Mutating a minibinder against an EthD family reductase

The starting design was a 64-residue helical minibinder, set mainly against a helical face of an EthD family reductase from a Chloroflexota bacterium.

Target sequence, possibly a single domain: MYKLTILFRTPPDIAKFEDDWALKFVPFVEAMPGVQRIEVSHIDGGPAGPSEFYKMHEVYFETREAMDKAMNSEKGTRAGFALQAIAKGLFTLLFAHTLEDAPRPTGTPPETQTPNSKDRISNS

Starting binder: SILFLFESPDYPPEYVVKKVKSREQAEMLLEIAREAREEFKDDDEEVREWFKEAEELLEELRRR

This is the structural model for those sequences.
Amino acid sequence: MYKLTILFRTPPDIAKFEDDWALKFVPFVEAMPGVQRIEVSHIDGGPAGPSEFYKMHEVYFETREAMDKAMNSEKGTRAGFALQAIAKGLFTLLFAHTLEDAPRPTGTPPETQTPNSKDRISNS
Amino acid sequence: SILFLFESPDYPPEYVVKKVKSREQAEMLLEIAREAREEFKDDDEEVREWFKEAEELLEELRRR
């Protein structure tokens, strides 16, 4: 899989940022075409205590091409303008392929897996 | 592509206009920029000026 990772630095007004992020940014991100999965993490710091990073927002796509199409879509464009408005000077974007997505067999998923559907290897 | 909006927090609006590849894309971006300017009109002056400049540049590009 391929992903867009957004690293947010600590905003000067956390309450305002959280409201803007949730109300004005997230809905457009979730509505982009081709989004497979979204992970949001609050960053609690690092080994030396506080970190300059506050939140990590990761958006997964099947391929780099799918990510590029999503970002250039109407919803992706609206997300981008919202990002500039809510977090100007406070974010970094990273484009990455995931190394945890080993080449998958096409077709039939493995017959025997753990009963937890979340832990099953997703076959597609 | 519009991807440059996401890469640099200090990207000036001119970079968006330079990456526009078609009149149709310019029309879409202009409409979205106008809506964003209204939505964020009560934000910091820096944010308002960014959208104002983006709108003005996209308007000029649309006329070409």
């Amino acid at each position: 899989m391929y992903k867009l990772t957004i690293l947010f630095r600590t905003p000067p007004d956390i309450a305002k940022f959280e409201d803007d992020w949730a109300l004005k940014f997230v809905p457009f991100v979730e509505a982009m075409p081709g989004v497979q999965r979204i992970e949001v993490s609050h960053i609690d710091g690092g080994p030396a205590g506080p970190s300059e990073f506050y939140k990590m927002h990761e958006v997964y796509f099947e391929t780099r091409e799918a990510m590029d199409k999503a970002m250039n879509s109407e919803k992706g464009t609206r997300a981008g303008f919202a990002l500039q408005a809510i977090a100007k000077g406070l974010f970094t974007l990273l484009f990455a392929h995931t190394l945890e997505d080993a080449p998958r067999p096409t077709g039939t998923p493995p017959e025997t897996q753990t009963p937890n559907s979340k832990d099953r290897i997703s076959n597609s | 592509s519009i991807l440059f909006l996401f890469e640099s927090p200090d990207y000036p609006p001119e970079y968006v206009v330079k990456k526009v590849k078609s009149r149709e894309q310019a029309e879409m971006l202009l409409e979205i920029a106008r809506e964003a300017r209204e939505e964020f009109k009560d934000d910091d002056e820096e944010v308002r000026e960014w959208f104002k400049e983006a709108e003005e540049l996209l308007e000029e590009l649309r006329r070409r």

The binder's first helix lay across target M71, G80 and L93, while its third and fourth helices gathered around target F81 and A85. Salt bridges reached target R78 and K16. All structures were modelled, and each mutation's effect on binding was computed rather than measured. Below, mutations are always in the binder, and the parent is the best design up to that point.

The first variant combined F4W and E31K, at positions with no steady target contact. Predicted binding was stronger, and it became the parent. The pose shifted, with W4 packing against target L4, F25, M71, A79, G80, L83 and L93 and hydrogen bonding to the backbone of G76. K31 made no steady contact. The large indole suited that nonpolar patch, but this pair alone could not show which mutation helped.

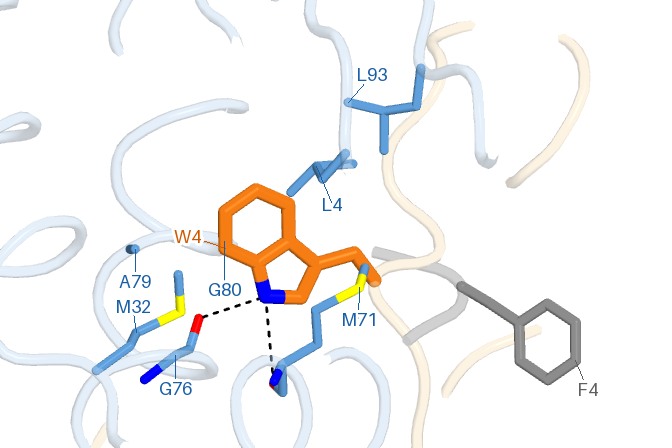
F4W near target M71, G76 and L93, with the old binder overlaid on the new pose, the old side chain gray, the new one orange and target residues blue. The close-ups each come from a single predicted structure, whose polar contacts are dashed; the description keeps to bonds found in a majority of the models.

W4T and W50D replaced that tryptophan and another that rested on target F81, Q84 and K88. The variant scored below the parent. The pose moved, T4 had no steady contact, and D50 formed a salt bridge with target K88. One charge pair probably could not make up for the lost aromatic surface.

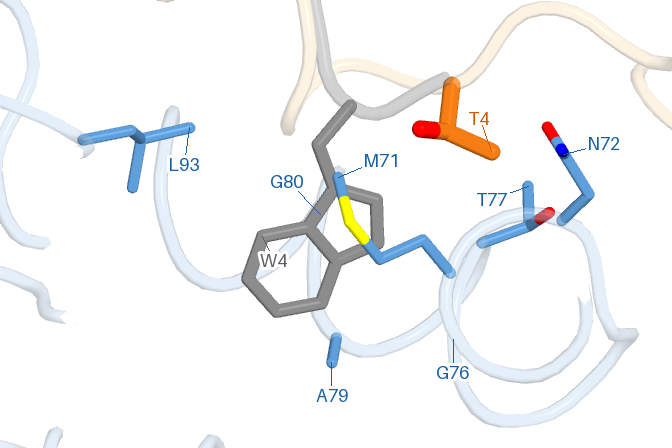
W4T near target M71, G76 and L93.

W4F alone returned phenylalanine in place of the tryptophan on the target's nonpolar patch. Predicted binding was about the same, so W4 stayed. F4 made no steady contact, but binder F6 regained target M71 and binder L5 regained F81, perhaps compensating. Tryptophan therefore looked dispensable, and E31K may have contributed earlier, although the contacts did not show how.

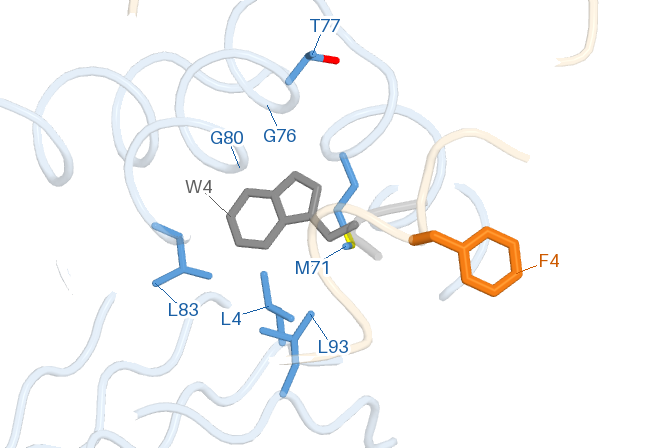
W4F near target L4, M71 and L83.

F6Y was paired with D43N. F6 had touched target Q84, and D43 had bridged to target K16 while lying near the like-charged D20. The predicted loss was large, with no reliable pose. An added hydroxyl on the ring or the missing salt bridge could have been responsible.

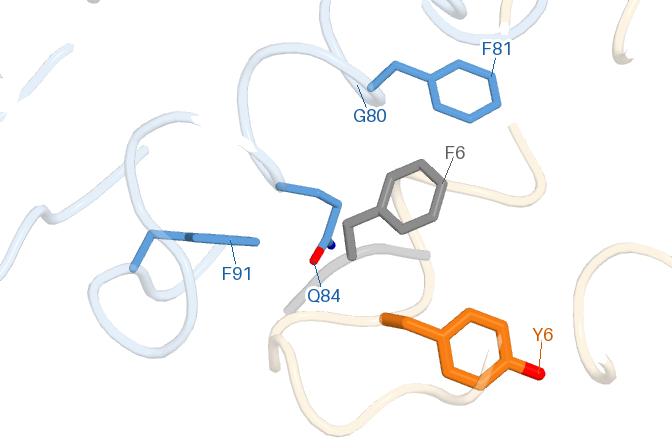
F6Y near target G80, Q84 and F91.

F40L and F51R changed two rings, the first against target K24, A82, A85 and I86, the second against F81 and A85. This variant scored far below the parent and could not be placed confidently. Shrinking one hydrophobic side chain and charging another plausibly disrupted the packing around target A85.

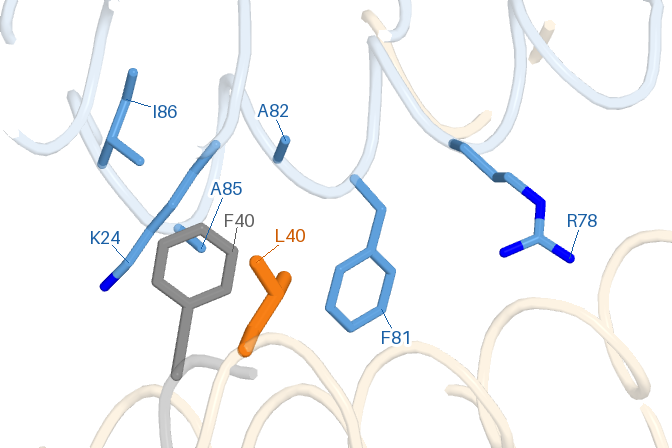
F40L near target K24, A82, A85 and I86.

W50T removed the indole lying on target F81, Q84 and K88. Predicted binding was weaker. T50 hydrogen bonded to K88 but no longer covered the other two, suggesting, as with W50D, that a small polar group was a poor substitute for the ring.

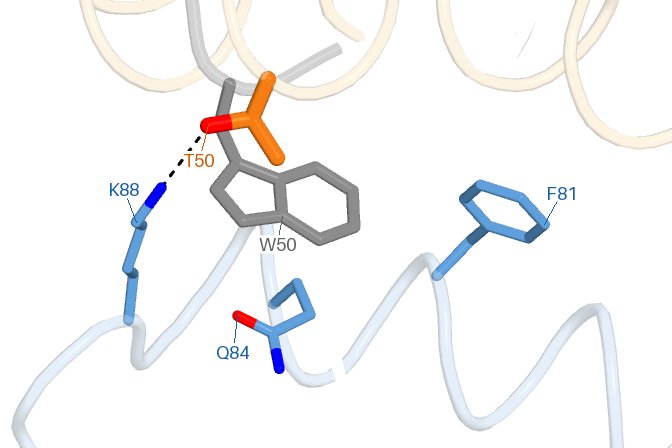
W50T near target F81, Q84 and K88.

F6Y, at the ring beside target Q84, was then combined with V47M, at a valine touching target A85. The result was a large predicted loss, and no dependable pose emerged. Two such results with tyrosine cast suspicion on its hydroxyl, though it was never tested alone and methionine might have crowded A85.

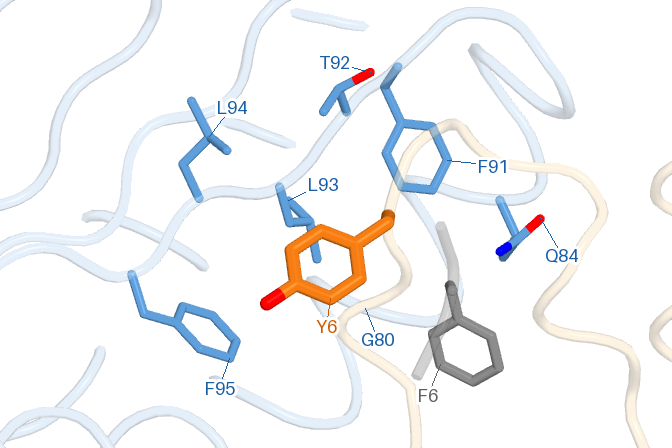
F6Y near target Q84, F91 and L93, with the variant overlaid on the parent's pose.

E46R altered a glutamate that packed against target K88 and formed a salt bridge with it. Predicted binding was much weaker, and the placement became uncertain. Reversing the charge likely turned attraction to the lysine into repulsion.

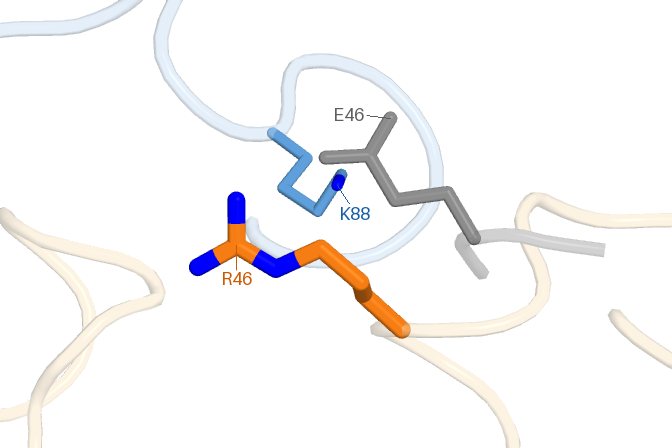
E46R beside target K88.

A36G removed a methyl group touching target R78 and F81. It scored below the parent. G36 made no steady contact, and binder E39 lost its bridge to R78, although E35 gained one. Glycine probably cost both close packing and helix stability.

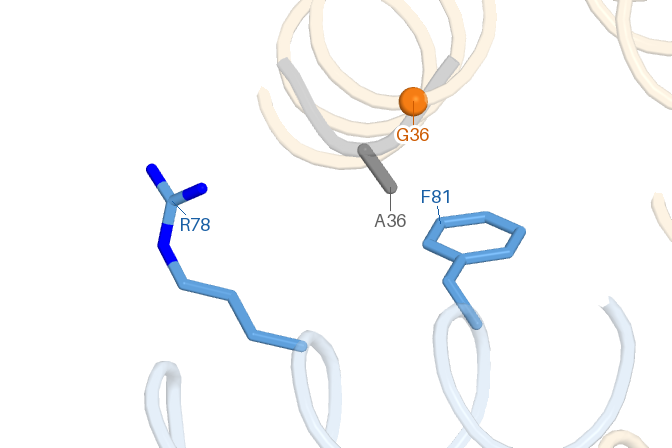
A36G near target R78 and F81.

E35D shortened a side chain that only grazed target R78. A large predicted loss followed, leaving no trustworthy pose. So light a contact did not explain the result.

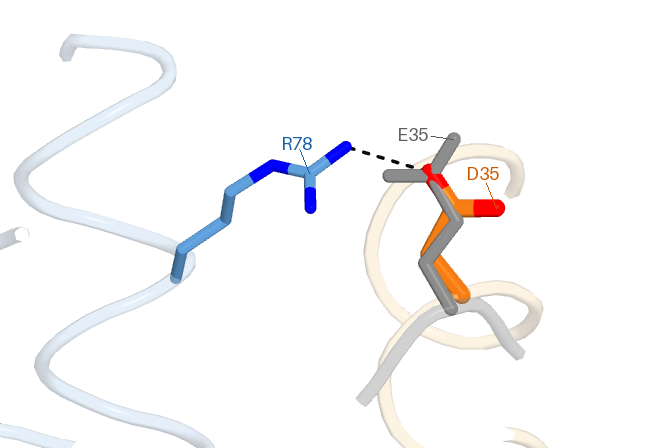
E35D beside target R78.

E7D, E39Q, F40G and F51L came together. E7 had brushed target Q84, F91 and L93, while E39 had contacted target K24 and bridged to R78. F40 and F51 flanked target A85. Predicted binding was far weaker, without a credible pose. Losing both rings was again a plausible cause, but neutralizing E39 or shortening E7 could also have mattered.

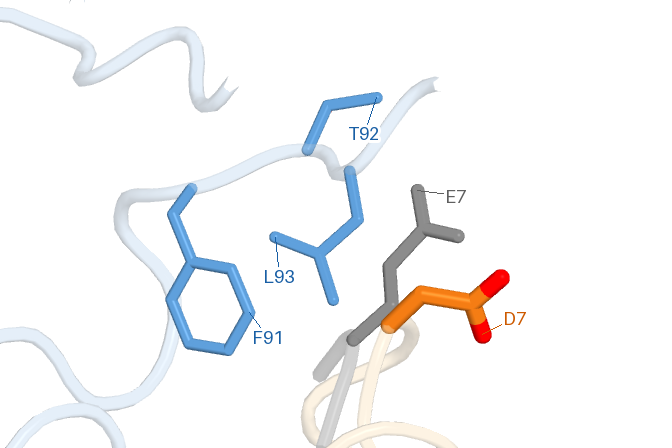
E7D near target F91, T92 and L93.

S8V and R62A changed a loop serine lightly touching target Q84 and G89, and an arginine with no steady contact. The predicted gain was large, and both mutations were kept. V8 only brushed target F91, and A62 stayed off the interface. Elsewhere, binder P9 gained a backbone-to-backbone hydrogen bond with target G89, binder Y11 reached Q84, and binder V16 reached F81. Branched valine may have reshaped the loop, though its effect was not separated from that of R62A.

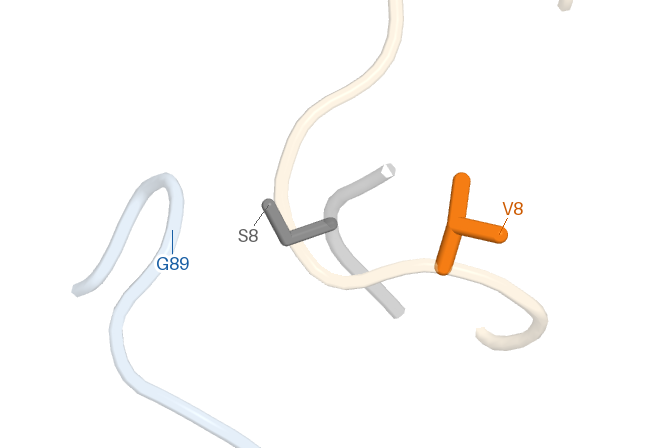
S8V beside target G89.

I2L and E39D changed an isoleucine just touching target N72 and the glutamate contacting target K24 and R78. The variant scored level with the parent and was set aside. L2 made a backbone hydrogen bond to N72 and packed on target T77, while D39 preserved the glutamate's contacts. Both replacements kept the original chemistry, which likely explained the tolerance.

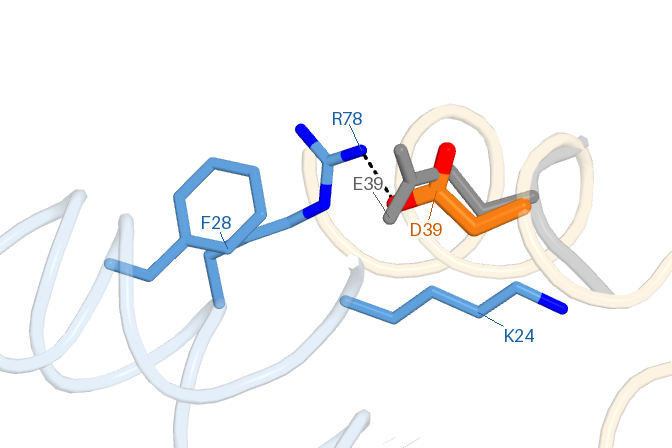
E39D near target K24, F28 and R78.

The next variant carried L29M, A33L, E35D and D44E. L29 had grazed target T77 and F81, A33 had packed on F81, and D44 had no steady contact. E35 now had a backbone hydrogen bond to target R78 and lay near the like-charged E74. Predicted binding was stronger, making this the parent. M29 brushed F81, L33 packed against it, D35 bridged to R78, and E44 remained free. Leucine may have covered F81 better than alanine, though no mutation was isolated. E35D, costly earlier, was evidently acceptable in this background.

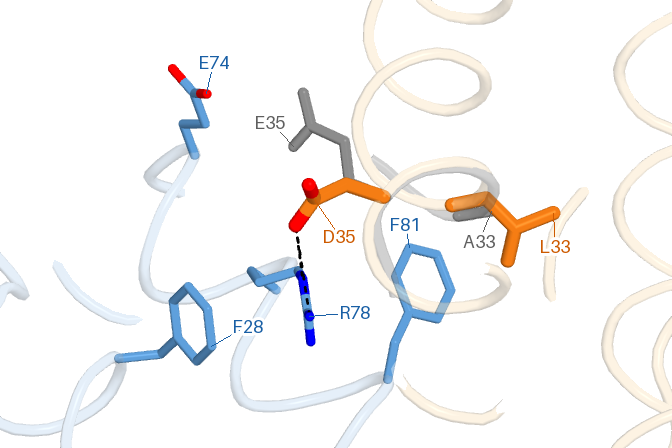
E35D and A33L near target E74, R78 and F81.

S1Y and L5Y put tyrosines in place of a serine skimming target N72 and a leucine packed on target F81. The variant scored far below the parent. In a shifted pose, Y1 contacted target D68, M71, N72 and F95, but Y5 had no steady partner. Binder F6 lost target L93, and binder P9 lost F91. The bulky rings apparently displaced more useful packing than they added.

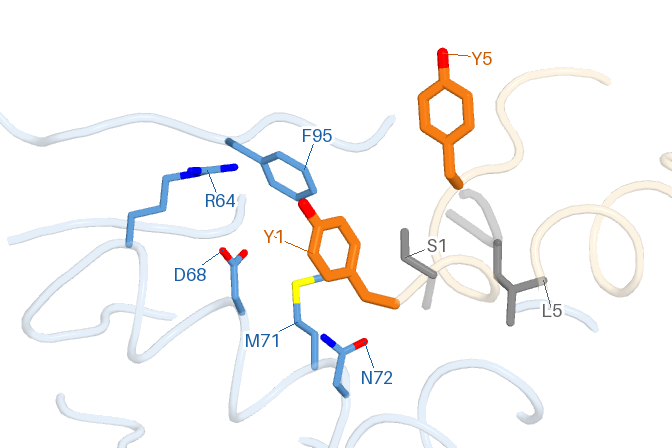
S1Y and L5Y with target D68, M71, N72 and F95, the old binder overlaid on the new pose.

M29L restored leucine where methionine lightly touched target F81. This gave a predicted gain and was carried forward. L29 brushed both target T77 and F81, a small change that hardly explained the outcome, though the less flexible leucine may have fitted better. The earlier four-mutation gain had probably come despite L29M.

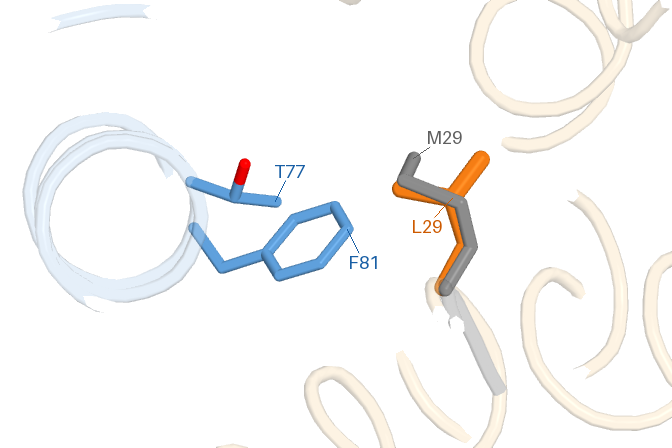
M29L near target T77 and F81.

L3A and D35E changed a leucine on target M71 and the aspartate bridging to target R78. Predicted binding was weaker. A3 still touched M71 with a smaller side chain, while E35 lost the bridge and sat near target E74. Reduced packing or charge repulsion could have accounted for it.

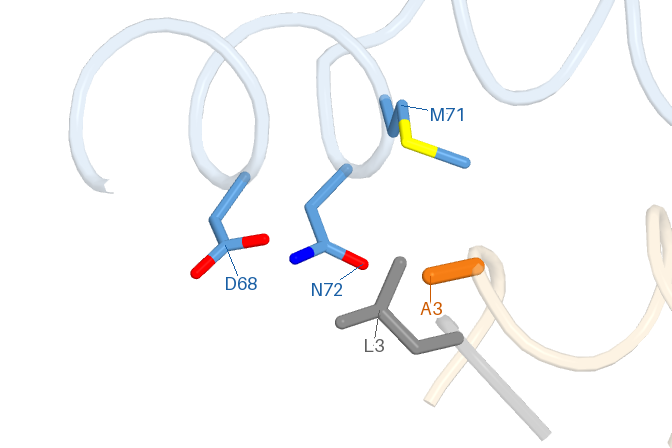
L3A near target D68, M71 and N72.

D35E alone lengthened the same partner of target R78. Predicted binding was essentially unchanged, so the parent was retained. E35 again gave up the salt bridge and approached target E74. That exchange apparently cost little here, pointing to L3A as the likelier cause of the preceding loss.

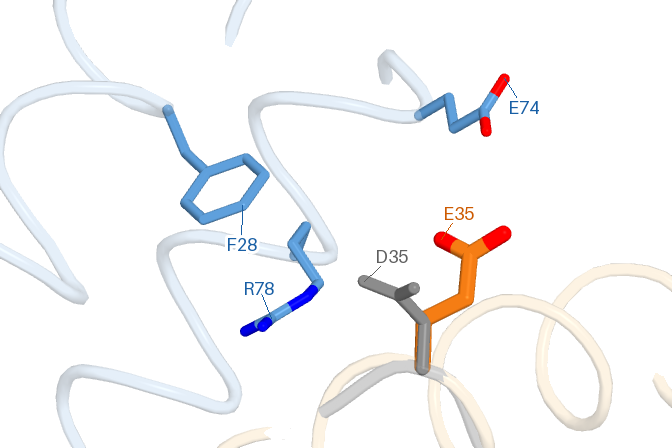
D35E near target F28, E74 and R78.

The best design overall was the one produced by M29L. It differed from the start by F4W, S8V, E31K, A33L, E35D, D44E and R62A, with far stronger predicted binding and a confidently modelled interface, although W4 no longer made a steady contact.

Final binder: SILWLFEVPDYPPEYVVKKVKSREQAEMLLKILRDAREEFKDDEEEVREWFKEAEELLEELARR

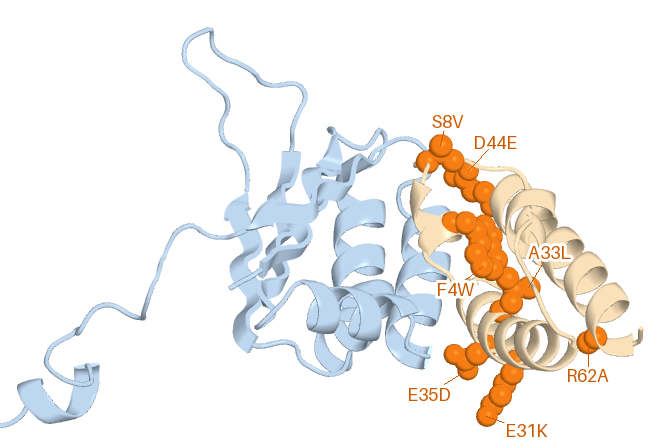
The final complex, with the target pale blue, the binder pale orange and side chains differing from the start as orange spheres.

For this target, the predictions favor hydrophobic coverage of F81 by binder L5, V16, I32 and L33, with leucine rather than methionine at 29 and alanine rather than glycine at 36. They favor binder L3 and F6 against target M71, and rings at binder 40 and 51 around target A85, although those rings were only changed in combinations. The binder loop around V8 and P9 is best kept so that it can meet target G89 and F91.

Around that core, the predictions favor acidic side chains: binder E46 facing target K88, D43 facing K16, and positions 35 and 39 near R78, where either acid served in the later designs. They argue against a positive charge at binder 46, small polar replacements for W50 and, less certainly, tyrosine at 6 or at 1 and 5 together.